Scientist: The target is a CSD (cold-shock domain) protein from the Chloroflexota, and the chain here may be only one domain of it. Cold-shock domains are best known for binding nucleic acids.
Target sequence: MNYRDEYHVCEQCGKKFVFRVEEQRTQAELGFEVNTPSRCPKCRQQSEPEPGLRPGIVKFYDQSKGFGFIIEQSGAEVFFHRTGITGDVDAVTQEHAEVWYELEMTDRGPQAINVMSRV
The binder is a nanobody, a single antibody domain that usually grips through three variable loops, CDR1 to CDR3.
Starting binder sequence: EVQLVESGGGLVQPGGSLRLSCAASGSLGIIVGEAWYRQAPGKGRELVAGIFWNGYTEYADSVKGRFTISRDNAKNTLYLQMNSLRPEDTAVYYCAFDIHNASDGEVYEYWGQGTLVTVSS

Backbone model:
Amino acid sequence: MNYRDEYHVCEQCGKKFVFRVEEQRTQAELGFEVNTPSRCPKCRQQSEPEPGLRPGIVKFYDQSKGFGFIIEQSGAEVFFHRTGITGDVDAVTQEHAEVWYELEMTDRGPQAINVMSRV
Amino acid sequence: EVQLVESGGGLVQPGGSLRLSCAASGSLGIIVGEAWYRQAPGKGRELVAGIFWNGYTEYADSVKGRFTISRDNAKNTLYLQMNSLRPEDTAVYYCAFDIHNASDGEVYEYWGQGTLVTVSS
């Protein structure tokens, strides 16, 4: 499927934003279903995250330092720490692992918690 | 470009205190974690204390109860309060920041040049 830039209105701030082809292709290349985000990139970073499990893919995990990043459905990257992993640590900490996760706000912004394998 | 500048090192008597600072400047992405390391002559570099994005801290056993890591997010500055200093704490202390670079999506580790702490009578 060929993608093209899509213009949408942020449900939070009401401003127009672009769902760029690059973001759409990133979702597809990572194995996600391509879904239109409801909020602009700025509001997604500033507001309290929506509750519930989200699909993600582990970009990498640093075994010695105990942190990594998850590629979100939007193509953005979110930090997670080993303390946020639930269940099988070895399964979750592999590069490109398919995971479920939730977002939690910290004083520096969102982090992923309850990170678990999607199997 | 990211630059880290340590300060606060010096000569102190056993039982004394020092406060180290590490100011980060430049094109900062997401600061994933910050840490203090130290290296004594003839020894390997060891973690002293670390603090992560989520505020979780960790300490080497040898410094627990004596050292406190903290940060000022508004100033992008990392601190190490060192109390009850001992001669074995003598080392060059380095700050290190792990920074997620938005332009390429990679995490890079940046180091300061180090500040010498000497604990001697």
Numbering simply runs along each chain as shown. What does the target's site look like?

Colleague: It is a strand surface edged by loops. The target's Phe60, Phe67, Phe69 and Phe79 give it a greasy, aromatic center. Around them sit charged and polar residues: Lys59, Lys65, Glu77, His81, Thr83, Gln111, and a loop from Thr106 to Gly109 that includes Asp107 and Arg108. Both the structures and the binding changes we discuss are a computational model's predictions, not observations.

Scientist: The starting design is the first working design. Take p.Ile31Leu in CDR1 with p.Asn54Leu and p.Glu58Tyr in CDR2. Can this candidate out-bind it?

Colleague: No, it is predicted to fall short. The model finds no dependable docked arrangement for either version, so no contacts explain the drop. Two of the substitutions replace polar or charged side chains with larger, less polar ones, but the result can't be pinned on any of the three. The starting design stays.

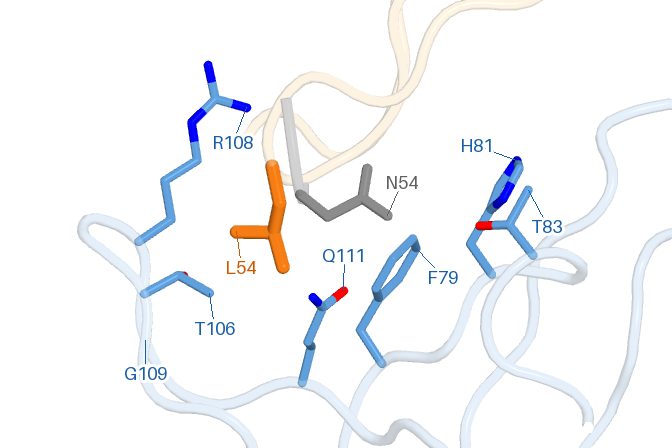
Close-up of p.Asn54Leu, with the old side chain gray, the new one orange and the target's residues, including Phe79, His81 and Arg108, blue. Dashes in these pictures mark polar contacts in a single prediction; the text goes by what most predictions agree on, which may be fewer bonds.

Scientist: Now p.Ile31Glu alone, a greasy CDR1 side chain exchanged for an acidic one. Does this candidate bind the target less well than the working design?

Colleague: No, about as well, by prediction. Again there is no reliable pose before or after, so the contacts can't say whether residue 31 even faces the target here. The working design is unchanged.

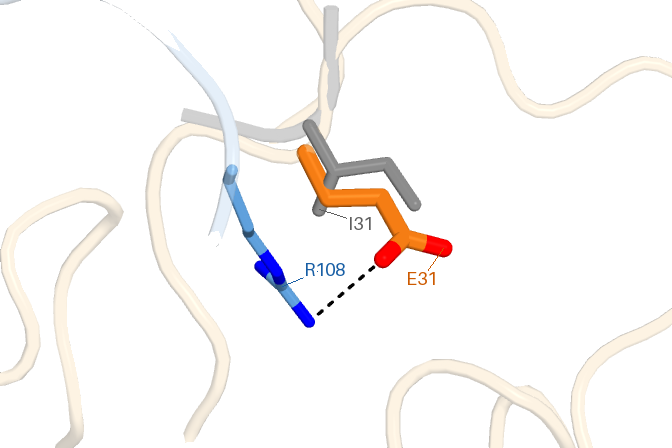
Close-up of p.Ile31Glu, with the target's Arg108.

Scientist: Next, p.Ile31Leu and p.Asn54Ile, plus p.Asp98Glu in CDR3, which keeps the acid but lengthens it. Choose one label: beneficial, detrimental or neutral.

Colleague: Detrimental, the model predicts. With no trustworthy pose on either side, the contacts are silent about why. This is the second losing set in which Asn54 becomes greasy, but Ile31Leu is also in both, so neither is singled out. We keep the starting design.

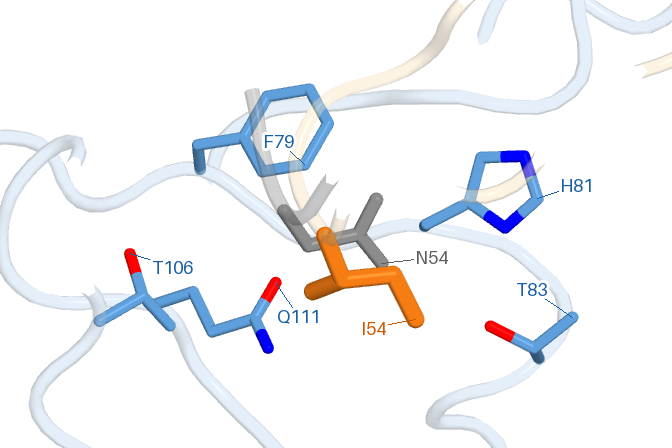
Close-up of p.Asn54Ile, with the target's Phe79, His81, Thr83, Thr106 and Gln111.

Scientist: Then p.Val32Ile in CDR1 with p.Trp53Leu in CDR2: one side chain grows slightly, the other shrinks a lot. Is this candidate worth synthesizing if the goal is a better predicted binder?

Colleague: Yes, likely worth it: the predicted gain is large. A confident pose now appears. Ile32 sits against the target's Phe67, Phe69 and Phe79, while Leu53 rests on Phe79, Thr106 and Arg108. Greasy side chains suit that aromatic patch, which may be part of the reason. The starting pose was unclear, so we can't list what Val32 and Trp53 did before, nor divide the credit. This pair becomes the working design.

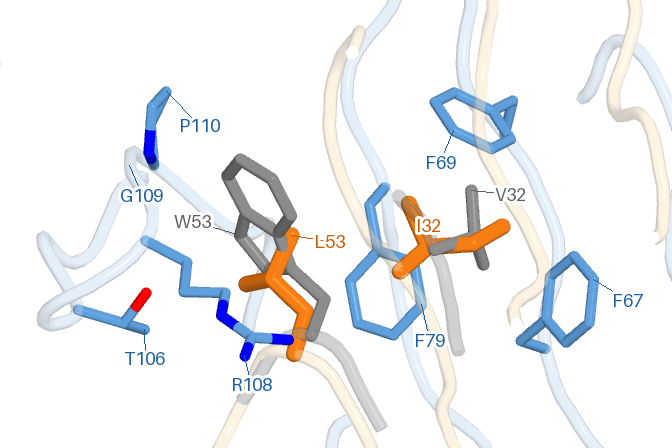
Close-up of p.Trp53Leu and p.Val32Ile, with the target's Phe67, Phe69, Phe79, Thr106 and Arg108.

Scientist: From there, p.Ile32Val and p.Gly33Tyr in CDR1, with p.Asn101Asp in CDR3. Does that make it a weaker binder?

Colleague: No, a stronger one, by prediction. Val32 keeps all three phenylalanine contacts. Gly33 had no steady contact, whereas Tyr33 lies against the target's Lys65. Residue 101 touches nothing steadily, before or after. Elsewhere, the hydrogen bond from Asn54 moves from Thr83 to Gln111, and Ile31 loses a backbone hydrogen bond to Arg108. The new tyrosine contact is a plausible contributor, but the three came together. All three are carried forward.

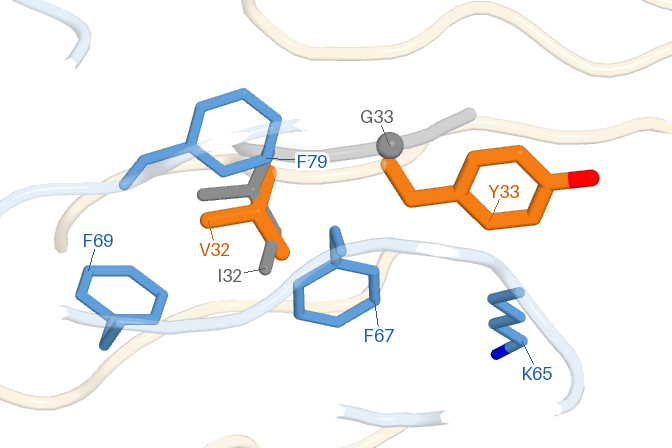
Close-up of p.Ile32Val and p.Gly33Tyr, with the target's Lys65, Phe67, Phe69 and Phe79.

Scientist: Now p.Gly105His in CDR3, giving a bare position a side chain. Can it out-bind the working design?

Colleague: No, it is expected to tie. The backbone at 105 holds its hydrogen bond to the target's Lys59 either way, and His105 adds contact with Glu77. That extra contact apparently buys little. Gly105 stays.

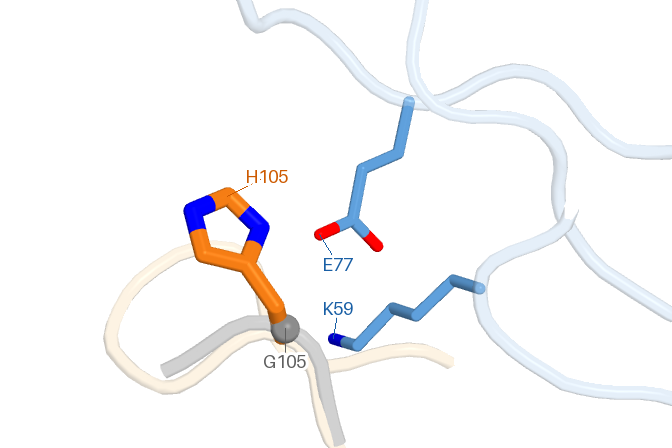
Close-up of p.Gly105His, with the target's Lys59 and Glu77.

Scientist: Back to CDR2 with p.Leu53Val, still greasy but smaller. Does this candidate bind less well than the working design?

Colleague: Yes, far less well, according to the model. Leu53 touches the target's Phe79, Thr106 and Arg108; Val53 keeps Phe79 and Arg108 but loses Thr106. The shorter side chain probably fills this spot less fully, though one lost contact seems a thin explanation for so large a drop. Leu53 remains.

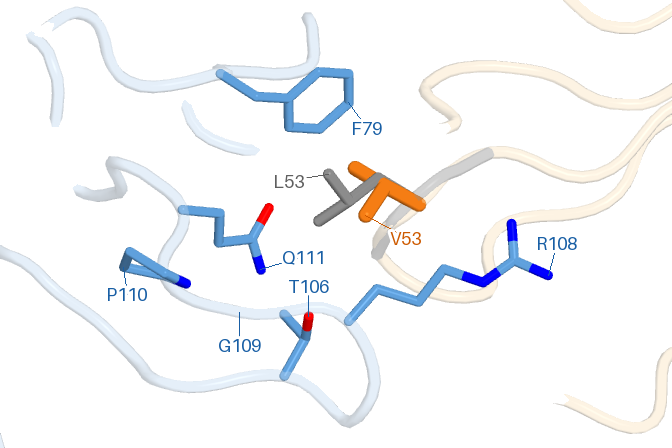
Close-up of p.Leu53Val, with the target's Phe79, Thr106, Arg108 and Gln111.

Scientist: In CDR1, p.Glu34Pro removes an acid. Which label: beneficial, detrimental or neutral?

Colleague: Detrimental, and strongly so in the prediction. Glu34 forms a salt bridge with the target's Arg108, and Pro34 makes no steady contact. Losing a negative charge opposite a positive one is the likely reason. The surroundings shift too: Ile31 leaves Arg108, Leu53 leaves Thr106, and Asn54 trades its hydrogen bond to Gln111 for ones to His81 and Thr83. Glu34 stays.

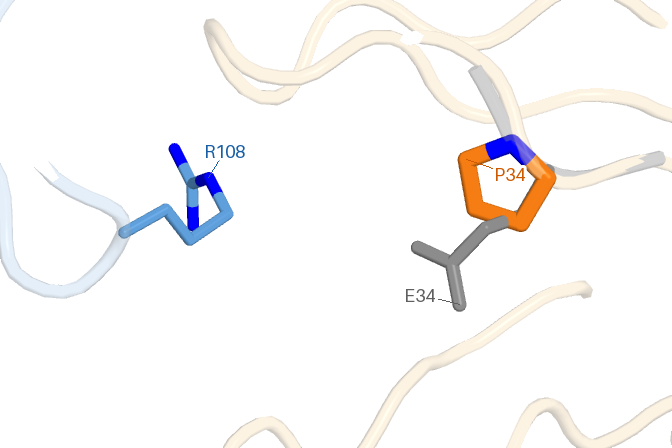
Close-up of p.Glu34Pro, with the target's Arg108.

Scientist: What about p.Asp104Thr in CDR3, an acid replaced by a small polar residue? Is it worth synthesizing for a predicted gain in binding?

Colleague: Probably not; predicted binding looks about unchanged. Both Asp104 and Thr104 only graze the target's Lys59, so this position likely has little say. The working design keeps Asp104.

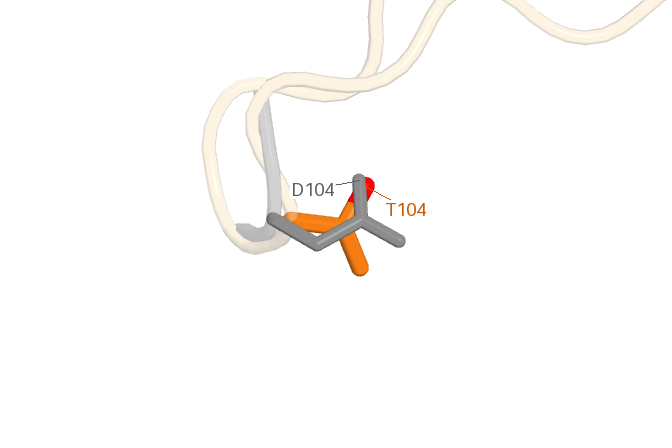
Close-up of p.Asp104Thr, where no target residue is close enough to be drawn.

Scientist: Next, one substitution in each loop: p.Tyr33Ile, p.Asn54His and p.Asp98Ser. Does this set make the binder weaker?

Colleague: Yes, weaker, the model expects. Ile33 still meets the target's Lys65 and even adds Phe67. His54 keeps its neighbors Phe79, His81 and Gln111, but its hydrogen bonds go to His81 and Thr83 instead of Gln111. Asp98 had a salt bridge with Lys65, while Ser98 hardly reaches it. That lost charge pairing may matter most, but the set doesn't separate the three. None is kept.

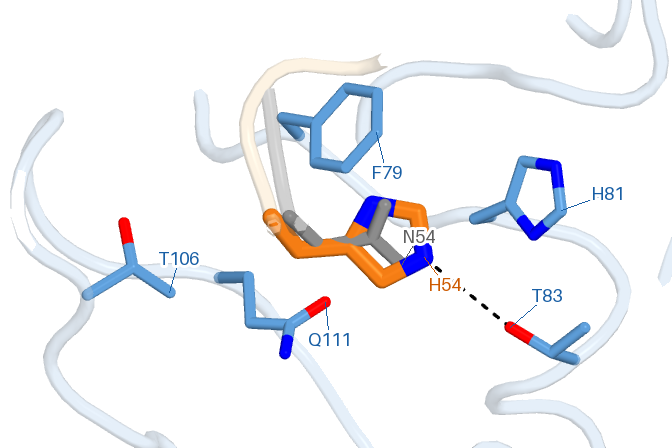
Close-up of p.Asn54His, with the target's Phe79, His81, Thr83, Thr106 and Gln111.

Scientist: Another test of position 53: p.Leu53Pro. Can it out-bind the working design?

Colleague: No, it is predicted to fall far short. Pro53 still touches the target's Phe79 and Arg108, and its backbone gains a hydrogen bond to Thr106, but the leucine side chain's packing there is gone. Neighboring Asn54 also loses its contacts with Phe79 and Gln111, including the hydrogen bond to Gln111, and bonds to Thr83 instead. As with valine, a smaller side chain probably fills the spot less well. Leu53 stays.

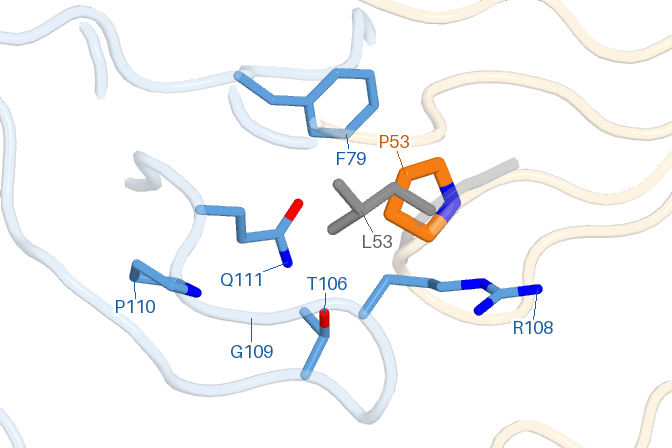
Close-up of p.Leu53Pro, with the target's Phe79, Thr106, Arg108 and Gln111.

Scientist: And p.Tyr33His, one aromatic ring for a smaller, more polar one? Does it bind less well?

Colleague: No, just about as well, by prediction. Tyr33 lies against the target's Lys65, and His33 only brushes it, but Asp98 packs more closely on that same lysine. That may make up the difference. With no gain, Tyr33 is retained.

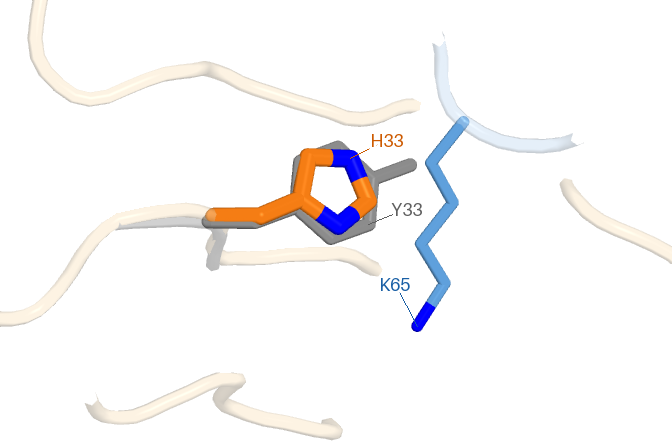
Close-up of p.Tyr33His, with the target's Lys65.

Scientist: Now p.Val32Ala, trimming the CDR1 residue that faces the phenylalanines. Which label fits?

Colleague: Beneficial, the model predicts. Ala32 still touches the target's Phe67, Phe69 and Phe79, and nearby Ile30 now packs on Phe69 as well. The smaller side chain may leave room for that neighbor. This was a lone substitution, so the predicted gain belongs to it. Ala32 joins the working design.

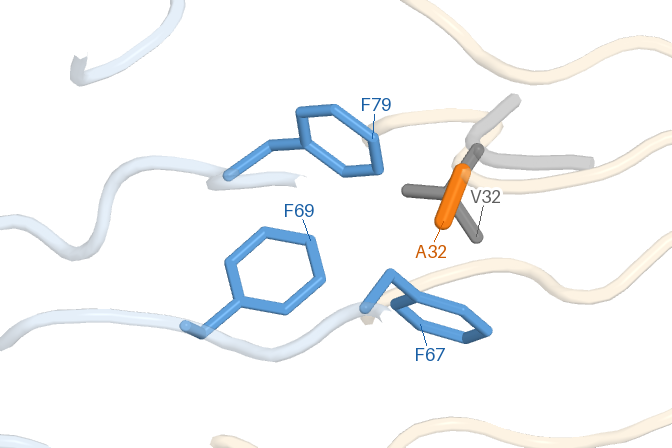
Close-up of p.Val32Ala, with the target's Phe67, Phe69 and Phe79.

Scientist: Take p.Glu34Ala in CDR1 with p.Gly105Phe in CDR3. Is the candidate worth synthesizing if a stronger predicted binder is the goal?

Colleague: No, it is predicted to bind much worse. Ala34 gives up the salt bridge with the target's Arg108. Phe105 does pack on Lys59 and Glu77, which Gly105 only grazed. Meanwhile Leu53 loses Arg108, Asn54 loses His81, and the framework's Arg71 loses its salt bridge with Asp107. The missing acid at 34 is the likelier culprit, since proline there also fared badly, but phenylalanine's share is unknown. Both are dropped.

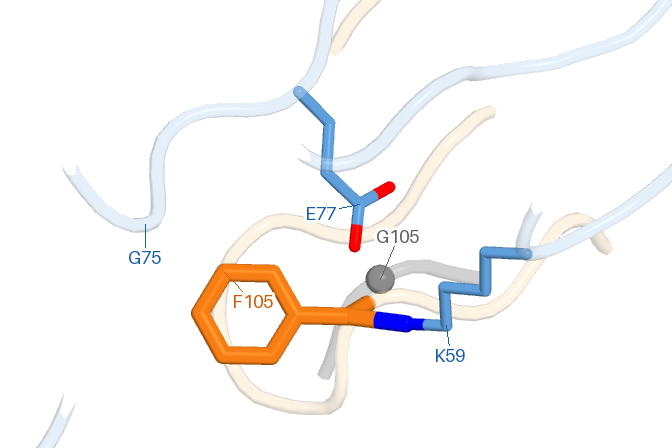
Close-up of p.Gly105Phe, with the target's Lys59, Gly75 and Glu77.

Scientist: Then p.Ala32Ile, p.Phe52Val in CDR2 and p.Glu109Asp in CDR3. Does this make a weaker binder?

Colleague: Yes, much weaker, by prediction. Ile32 keeps the three phenylalanine contacts, and Asp109 keeps the salt bridge with the target's Lys65. Phe52 covers Lys65, Phe67, Phe79 and His81, but Val52 holds only the last two. Ile30 also loses Phe69, Asn54 loses Phe79 and His100 loses Glu77, while Ile31 gains a backbone hydrogen bond to Arg108. Losing the broad aromatic ring at 52 is a reasonable suspect, not an isolated cause. The working design stands.

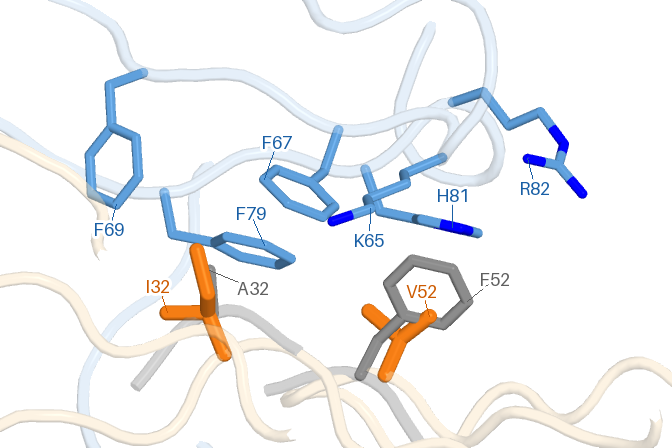
Close-up of p.Phe52Val and p.Ala32Ile, with the target's Lys65, Phe67, Phe69, Phe79 and His81.

Scientist: Two in CDR3: p.Asp98Leu and p.His100Gly. Can they out-bind the working design?

Colleague: No, the pair is expected to fall short. Leu98 still packs on the target's Lys65 and Phe67, but without a charge it has no salt bridge to Lys65. Gly100 merely skims Phe69, where His100 packed on Phe69 and Glu77 and hydrogen-bonded to Glu77. Glu109 loses its salt bridge with Lys65 as well. Lost polar and charged pairings probably explain the drop, in shares we can't assign. Neither is kept.

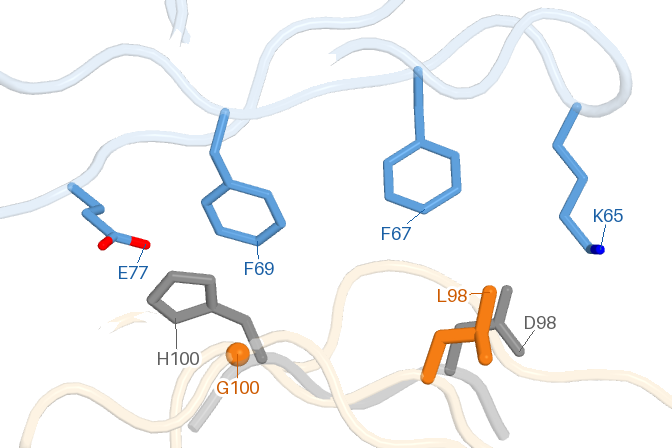
Close-up of p.Asp98Leu and p.His100Gly, with the target's Lys65, Phe67, Phe69 and Glu77.

Scientist: So which design ends up best?

Colleague: The one carrying Ala32, Tyr33, Leu53 and Asp101, predicted to bind far better than the start.
Final binder sequence: EVQLVESGGGLVQPGGSLRLSCAASGSLGIIAYEAWYRQAPGKGRELVAGIFLNGYTEYADSVKGRFTISRDNAKNTLYLQMNSLRPEDTAVYYCAFDIHDASDGEVYEYWGQGTLVTVSS

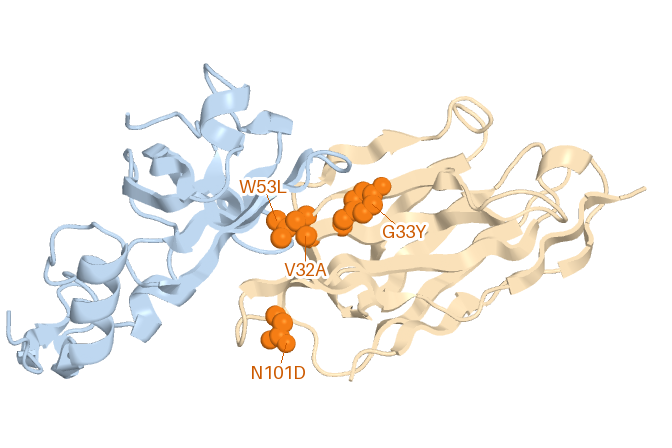
The whole final complex, target pale blue and binder pale orange, with the side chains that differ from the start as orange spheres.

Scientist: What does this target want from a binder?

Colleague: The predictions favor greasy contact over the phenylalanines, ringed by matched charges. At 32, a small side chain suits the patch: alanine beats valine. At 53, leucine is preferred to valine or proline, both steep predicted losses on their own. Phe52 spans the center, and its aromatic breadth looks worth keeping, though its replacement was tested only in company.

For charge, keep an acid at 34 facing the target's Arg108. Asp98 and Glu109 both pair with Lys65; every set that changed Asp98 lost, but always with other substitutions. Arg71 answers Asp107. Among polar residues, Asn54 bonds to Gln111 and His100 to Glu77, and replacing either coincided with weaker predicted binding, again never alone. At 33, tyrosine and histidine look interchangeable.

Avoid shrinking Leu53 or stripping the acid from 34, and be wary of trading Asp98's charge for grease. Expect little from 104, or from histidine at 105: extra contact at the rim doesn't guarantee a predicted gain.